Single-residue substitutions in a 90-residue minibinder against a DUF123 domain-containing protein

The target is a DUF123 domain-containing protein from Chlorobiaceae.

Target sequence: MPPDQFTIFGDNYPRGSYILFLKVSKPIRLSFGKFQGGRLLDVPKGEYLYIGSALGSGKADKPLAQRLVRHASRSGNNKPQPIQKTLRLLFEPEASCKKAGTTLHKKMHWHIDYLLDCPETEITHIVVVQSPLRLEPLLCNFISSLDTVEPLAKRLGAQDTKNSTHLLKIADSEQLLLIIKNKIPELIA

Starting binder sequence, the first parent: TEEQIRAYVLRLIANDEELRGKPVLSLNIYPSKKDPDVWFADAEVKLDEPVKVSGRWRTSKAIKILFEKTPDGRVEPLGMVDAEVWRKIQ

In silico complex, binder last:
């Protein structure tokens, strides 16, 4: 079987929280925009996890879907994340997918954008929680408490959230995914 | 293209630890309306024992496998998703 790319909770709700699992195939040195004054950080080869949410009251009809497709996009004419095609087929209206050959000009905004723009990175699995609940802080606290998880740098990826780390290096993505699958039902109950 | 996908799906099922040897109840193969190079294979496989999923008992596993037609006419799997999950997002 090809790998399962999605874990989805909730039912037909346009907002929610999400977790991106990613693989870094080779070591990278980059700055995360203005994080730490533009300091270059080392990103080792390995597996990583990013926690985010799309709960805002903006004008988008499907802010969660729009956010996830954007994360799977790359800047300029660079090849998008491999998962993007499945994301667009899953979340976007039929007419939008006919523009798949048209590159959207992604502008860098979140810290995670800089990492995902690197060709060495690949989103391998996405956990989606369709819910109005503010789960991002709960997920960050829970996942950060696990002894198999460590921050790449404190507060990395937390542009809108005080004193939390949203980009984490992980030891075993399969094991952590099982733990998360068991935890999320408790949080949304 | 459909014949290639059918053969590929049957091999994937035959090699899967959970699904091998179990009856294939249905297999529907069709192109995506959203992307002309993408094809879907909706497979339903009978389970030996009912399983409880999301508060319901199920006697079969329903999967959607996505394929991409390459420029040279071959097909390659893009990914897989639970068919109930796919329906919930659409």
């Amino acid at each position: 079987m090809p790998p399962d790319q999605f874990t989805i909770f909730g039912d037909n709700y346009p907002r929610g929280s999400y977790i991106l699992f990613l693989k870094v195939s080779k070591p990278i040195r980059l700055s995360f925009g203005k994080f730490q004054g533009g300091r270059l950080l080392d990103v080792p080869k390995g597996e990583y996890l990013y926690i985010g949410s799309a709960l805002g009251s903006g004008k988008a009809d499907k802010p969660l879907a729009q956010r996830l497709v954007r994360h799977a996009s790359r800047s300029g004419n660079n090849k998008p994340q491999p998962i993007q095609k499945t994301l667009r087929l899953l979340f976007e209206p039929e007419a939008s997918c006919k523009k798949a050959g048209t590159t959207l000009h992604k502008k860098m905004h979140w810290h995670i954008d800089y990492l995902l723009d690197c060709p060495e990175t690949e989103i391998t699995h996405i956990v989606v929680v369709q819910s109005p609940l503010r789960l991002e802080p709960l997920l960050c606290n829970f996942i950060s408490s696990l002894d198999t998880v460590e921050p790449l740098a404190k507060r990395l990826g937390a542009q809108d959230t005080k004193n939390s780390t949203h980009l984490l290096k992980i030891a075993d993505s399969e094991q952590l995914l099982l733990i998360i699958k068991n935890k999320i039902p408790e949080l949304i109950a | 293209t459909e014949e290639q996908i059918r053969a590929y799906v049957l091999r994937l099922i035959a090699n899967d630890e959970e699904l091998r040897g179990k009856p294939v109840l249905s297999l529907n193969i069709y192109p995506s309306k959203k992307d002309p190079d993408v094809w879907f294979a909706d497979a339903e496989v009978k389970l030996d024992e009912p399983v409880k999923v999301s508060g319901r008992w199920r006697t079969s596993k329903a999967i959607k496998i996505l394929f991409e037609k390459t420029p040279d006419g071959r097909v390659e799997p893009l990914g897989m998703v639970d068919a109930e999950v796919w329906r919930k997002i659409q």

All structures and all changes in binding described here are computed predictions; none has been measured.

Round 1. The substitution P77->Y, in strand 6 of the binder, gives about as good a predicted binder as the parent, which is kept. P77 rests against P2 in the target's N-terminal loop, and Y77 does the same. The binder's neighboring M80 loses its contact with the target's D4. An aromatic ring and a proline ring can both sit against a proline, which may be why the exchange is neutral.

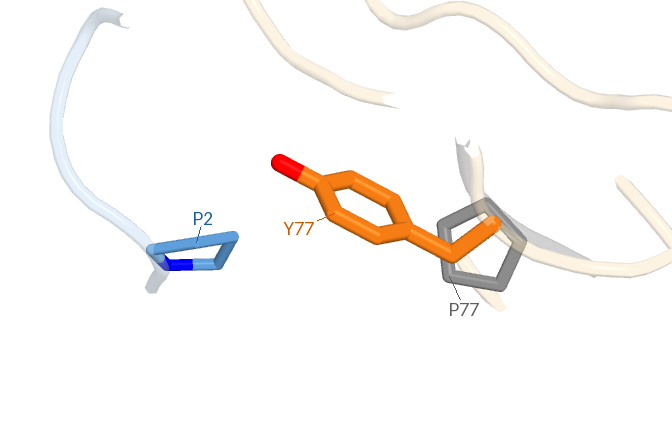
Close-up of P77->Y near the target's P2, with the old binder laid onto the new pose; the old side chain is gray, the new one orange and the target blue. These views use one predicted model apiece and draw its polar contacts as dashes; the discussion ignores those that don't recur across predictions.

Round 2. K33->D, in a binder loop, is neither a better nor a poorer predicted binder, and the parent stays. K33 makes only slight contact with the target's E94, at the end of a helix, and D33 has no lasting contact at all. The binder's K34 also stops touching E94. Aspartate would be expected to sit badly beside another acid, but the original contact is so slight that there is probably little to lose.

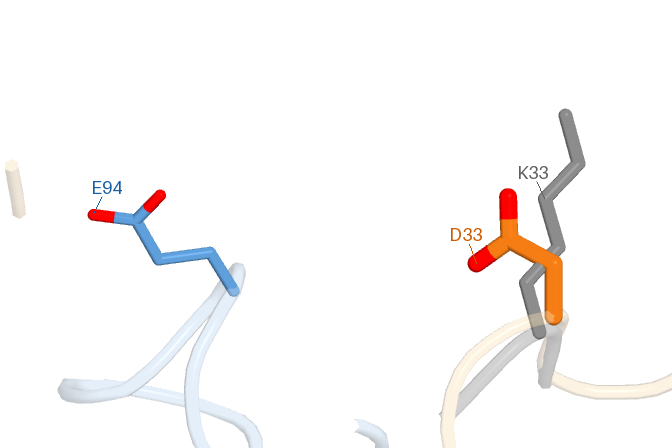
Close-up of K33->D near the target's E94.

Round 3. L78->Q, in strand 6, is a poorer predicted binder, so the parent is retained. In the parent, the backbone of L78 hydrogen-bonds to the target's Q5 while its side chain lies against K85 on a target helix. With Q78 the model gives no pose that can be trusted, so the new contacts cannot be read. One possible reason is that a polar amide replaces a greasy side chain that had been partly covered by the target.

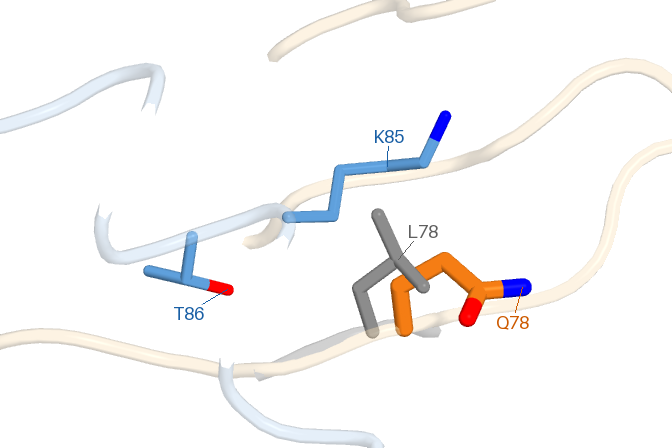
Close-up of L78->Q near the target's K85 and T86.

Round 4. M80->I, also in strand 6, is a far poorer predicted binder, and the parent stands. M80 reaches the target's M1 and D4, both in the N-terminal loop. I80 leaves no reliable pose, so its contacts cannot explain the size of the drop. Both side chains are hydrophobic, which makes loss of greasiness an unlikely cause; the shorter, branched shape of isoleucine may suit this spot less than the long, flexible methionine.

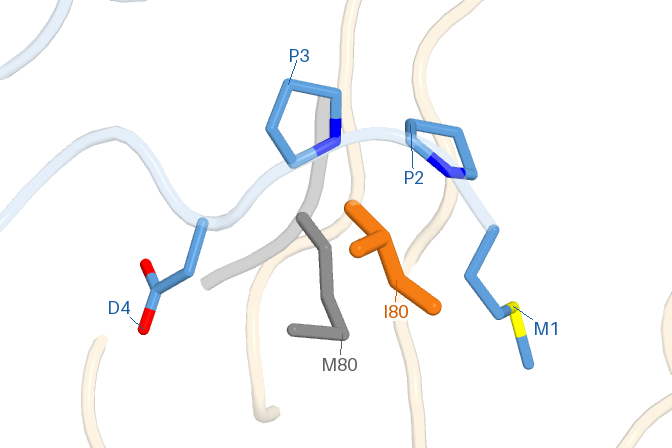
Close-up of M80->I near the target's M1, P2, P3 and D4.

Round 5. W86->M, in the loop after strand 6, matches the parent as a predicted binder and is not carried forward. W86 covers the target's helix residues L89 and L90, whereas M86 has no lasting contact. The pose shifts too. The binder's K34 side chain gains a hydrogen bond to the backbone of R88, S54 reaches P185 and L66 reaches L89, while D16 and I63 let go of M1 and L78 lets go of K85. The gains may offset the losses.

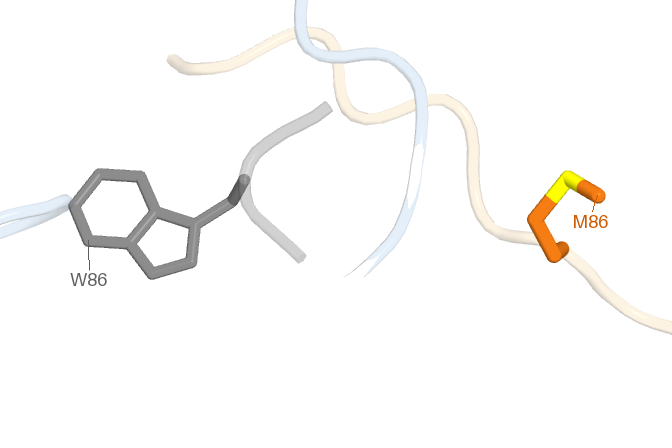
Close-up of W86->M with the old binder laid onto the new pose; no target residue is close enough to be drawn.

Round 6. With K33->E, the loop position of round 2 takes the other acidic residue, and the predicted binder is again on a par with the parent, which remains. The slight contact between K33 and the target's E94 disappears and E33 puts nothing steady in its place. As with aspartate, the likely reason is that this side chain contributes little to begin with.

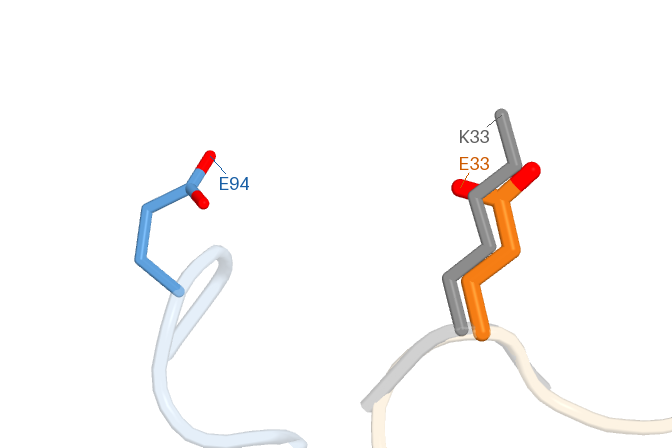
Close-up of K33->E near the target's E94.

Round 7. D16->E, in the loop after the binder's first helix, is as good a predicted binder as the parent but no better, so the parent is unchanged. Both acids touch the target's M1. Elsewhere, the binder's Y8 gains contact with P2 and K88 forms a salt bridge with D11, while I63 loses M1. The substitution keeps the charge and adds only a little length, which fits a neutral result.

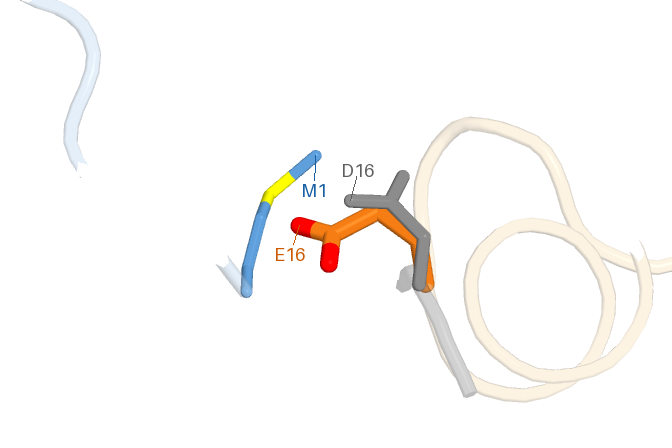
Close-up of D16->E near the target's M1.

Round 8. G79->S, in strand 6, is a better predicted binder and becomes the new parent. G79 makes only light contact with the target's loop residues P2, P3 and Q5. S79 hydrogen-bonds to T86, on the neighboring target helix. The binder's K88 also comes into play, its side chain lying against I8 and hydrogen-bonding to that residue's backbone. A plausible reason is that serine offers a small polar group where glycine has no side chain to offer.

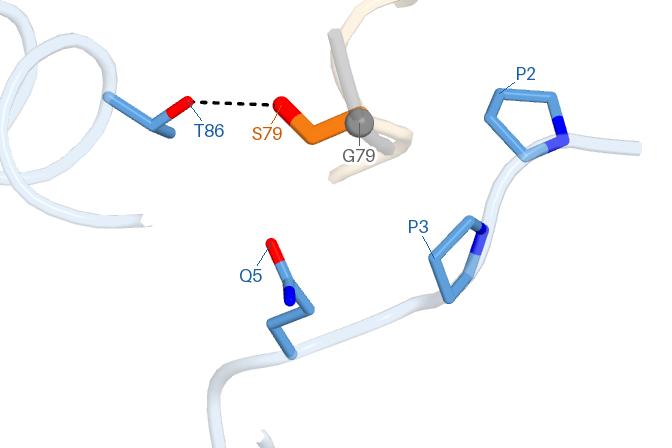
Close-up of G79->S near the target's P2, P3, Q5 and T86.

Round 9. E84->Q, in the loop just beyond strand 6, is a far better predicted binder than the round 8 design and replaces it as the parent. E84 has no lasting contact with the target. Q84 lies against F9, and its backbone pairs by hydrogen bond with the backbone of I8, both in a target strand. The pose moves as well: the binder's Y8 meets P2 and V53 meets P185 and E186, while D16 and I63 lose M1 and D35 loses a salt bridge with K85. Removing a charge may make it easier to settle against hydrophobic F9, though the shift in pose could account for part of the gain.

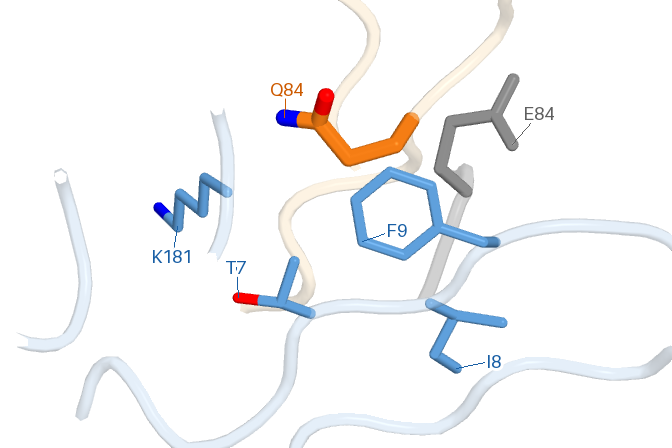
Close-up of E84->Q near the target's T7, I8, F9 and K181, with the old binder laid onto the new pose.

Round 10. L12->M, in helix 1 of the binder, leaves the predicted binder level with the parent, which is kept. L12 touches M1 and P2 of the target's N-terminal loop, and M12 touches the same two residues. Both side chains are hydrophobic and of similar size, so an even result is unsurprising.

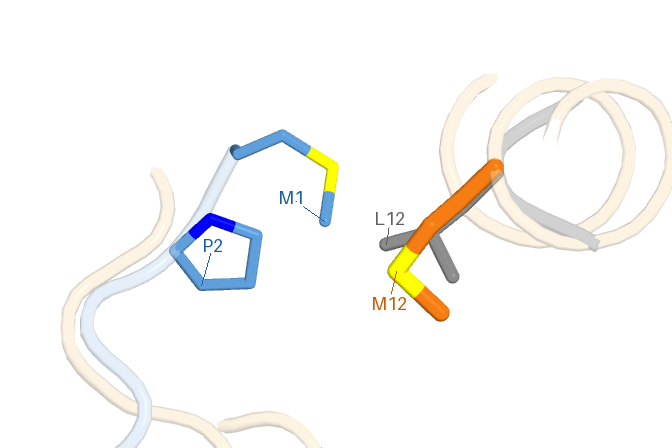
Close-up of L12->M near the target's M1 and P2.

Round 11. V53->N, in strand 3, is an equally good predicted binder, and the parent holds. V53 lies against P185 and E186 on the target's C-terminal helix. N53 keeps P185, gives up E186, and uses its side chain to hydrogen-bond to the backbone of N182. The new polar contact may simply make up for the lost hydrophobic one.

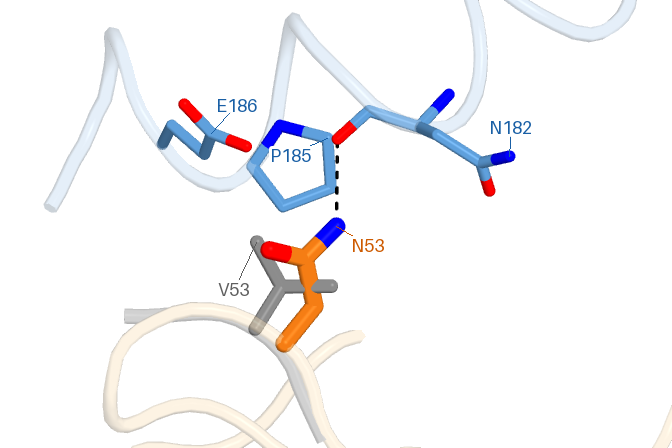
Close-up of V53->N near the target's N182, P185 and E186.

Round 12. R56->L, in strand 4, is a better predicted binder and becomes the parent. The side chain of R56 hydrogen-bonds to the backbone of I188 and touches A189, near the target's C-terminus. L56 gives up that hydrogen bond but lies against P185, I188 and A189 together. These three are all nonpolar, so an uncharged, greasy side chain probably suits them better than arginine.

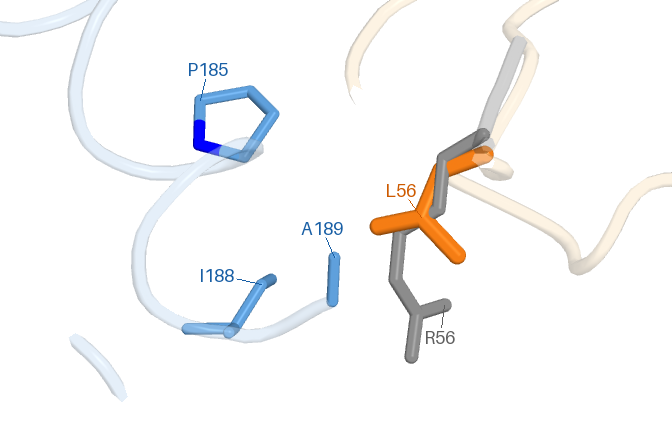
Close-up of R56->L near the target's P185, I188 and A189.

Round 13. L12->M returns, now tried alongside L56, and once more the predicted binder is no better and no worse; the parent remains. Leucine and methionine both touch the target's M1 and P2, just as in round 10. The likeness of the two side chains again seems explanation enough.

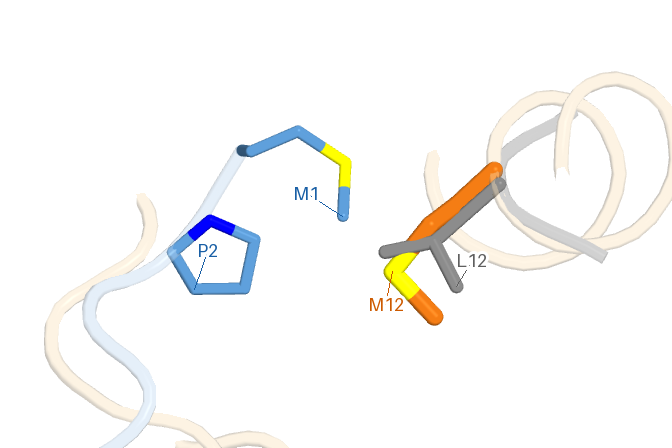
Close-up of L12->M, in the round 12 parent, near the target's M1 and P2.

Round 14. K33->Y is comparable to the parent as a predicted binder and is not adopted. Where K33 only grazes the target's E94, Y33 settles against it more fully. That extra contact brings no predicted benefit, perhaps because an aromatic ring gains little from a charged acid.

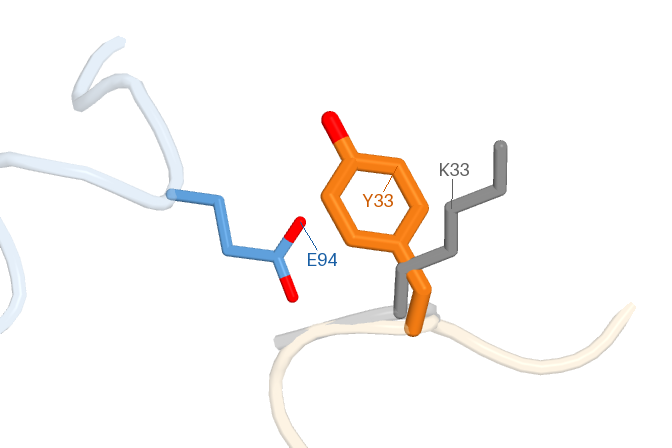
Close-up of K33->Y near the target's E94.

Round 15. E68->L, in strand 5, is also an even match for the parent as a predicted binder, so the parent stays. E68 forms a salt bridge with K85 on the target helix. L68 has no steady contact, and the binder's nearby L66 loses T86. The contacts alone do not explain why these losses carry no predicted cost.

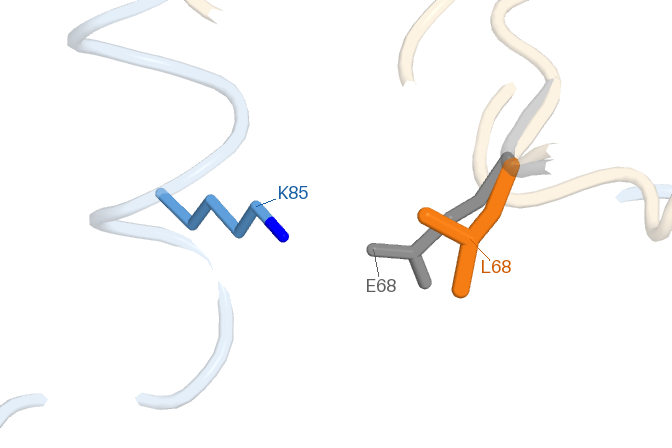
Close-up of E68->L near the target's K85.

Round 16. L78->K, at the strand 6 position of round 3, yields a predicted binder about equal to the parent, which is retained. In this parent L78 only brushes the target's P3 and Q5, and K78 brushes P2 as well. Elsewhere the binder's L12 and I65 lose P2, and L66 loses L90. Little rests on this side chain here, which may be why a charge is tolerated.

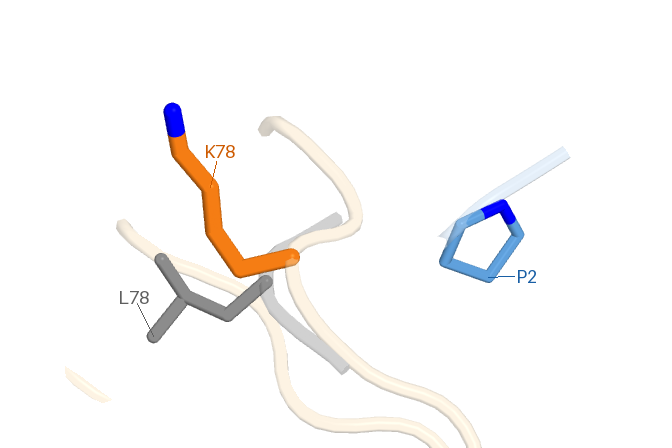
Close-up of L78->K near the target's P2.

The best design is therefore the round 12 parent, which carries G79->S, E84->Q and R56->L and is a far better predicted binder than the starting design.

Final binder sequence: TEEQIRAYVLRLIANDEELRGKPVLSLNIYPSKKDPDVWFADAEVKLDEPVKVSGLWRTSKAIKILFEKTPDGRVEPLSMVDAQVWRKIQ

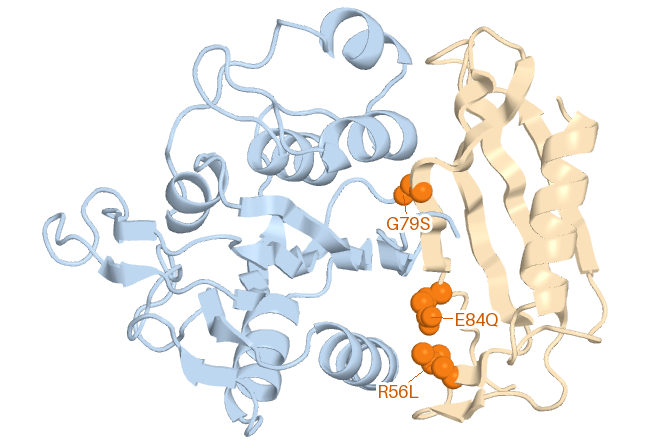
The whole final complex, with the target in pale blue, the binder in pale orange and the side chains that differ from the start shown as orange spheres.

What this target wants from a binder, as far as these predictions show, is first a strand that pairs with its own. In the final model, the backbones of the binder's M80, D82 and Q84 hydrogen-bond along the target's P3 to I8. Side chains in this stretch matter too. The predictions favor a small polar serine at 79 and a neutral glutamine at 84 over glutamate, although the gain at 84 comes with a shift in pose. Methionine is worth keeping at 80, since isoleucine is predicted to be far poorer there.

The second need is a hydrophobic side chain at 56, facing P185, I188 and A189, where leucine is favored over arginine. Nearby, position 53 accepts valine or asparagine. Against the N-terminal loop, leucine and methionine serve equally at 12, proline and tyrosine at 77, and aspartate and glutamate at 16.

Other positions look permissive. Lysine, aspartate, glutamate and tyrosine are all equivalent at 33, so chasing E94 from there is not favored. The salt bridge from E68 to K85 appears dispensable, and tryptophan at 86 could be exchanged for methionine, at least in the starting design. Position 78 calls for caution: glutamine is predicted to be poorer in the starting design, yet lysine is neutral in the later one, and because the backgrounds differ, no simple rule about polarity follows. The changes to avoid are isoleucine at 80 and, less certainly, glutamine at 78.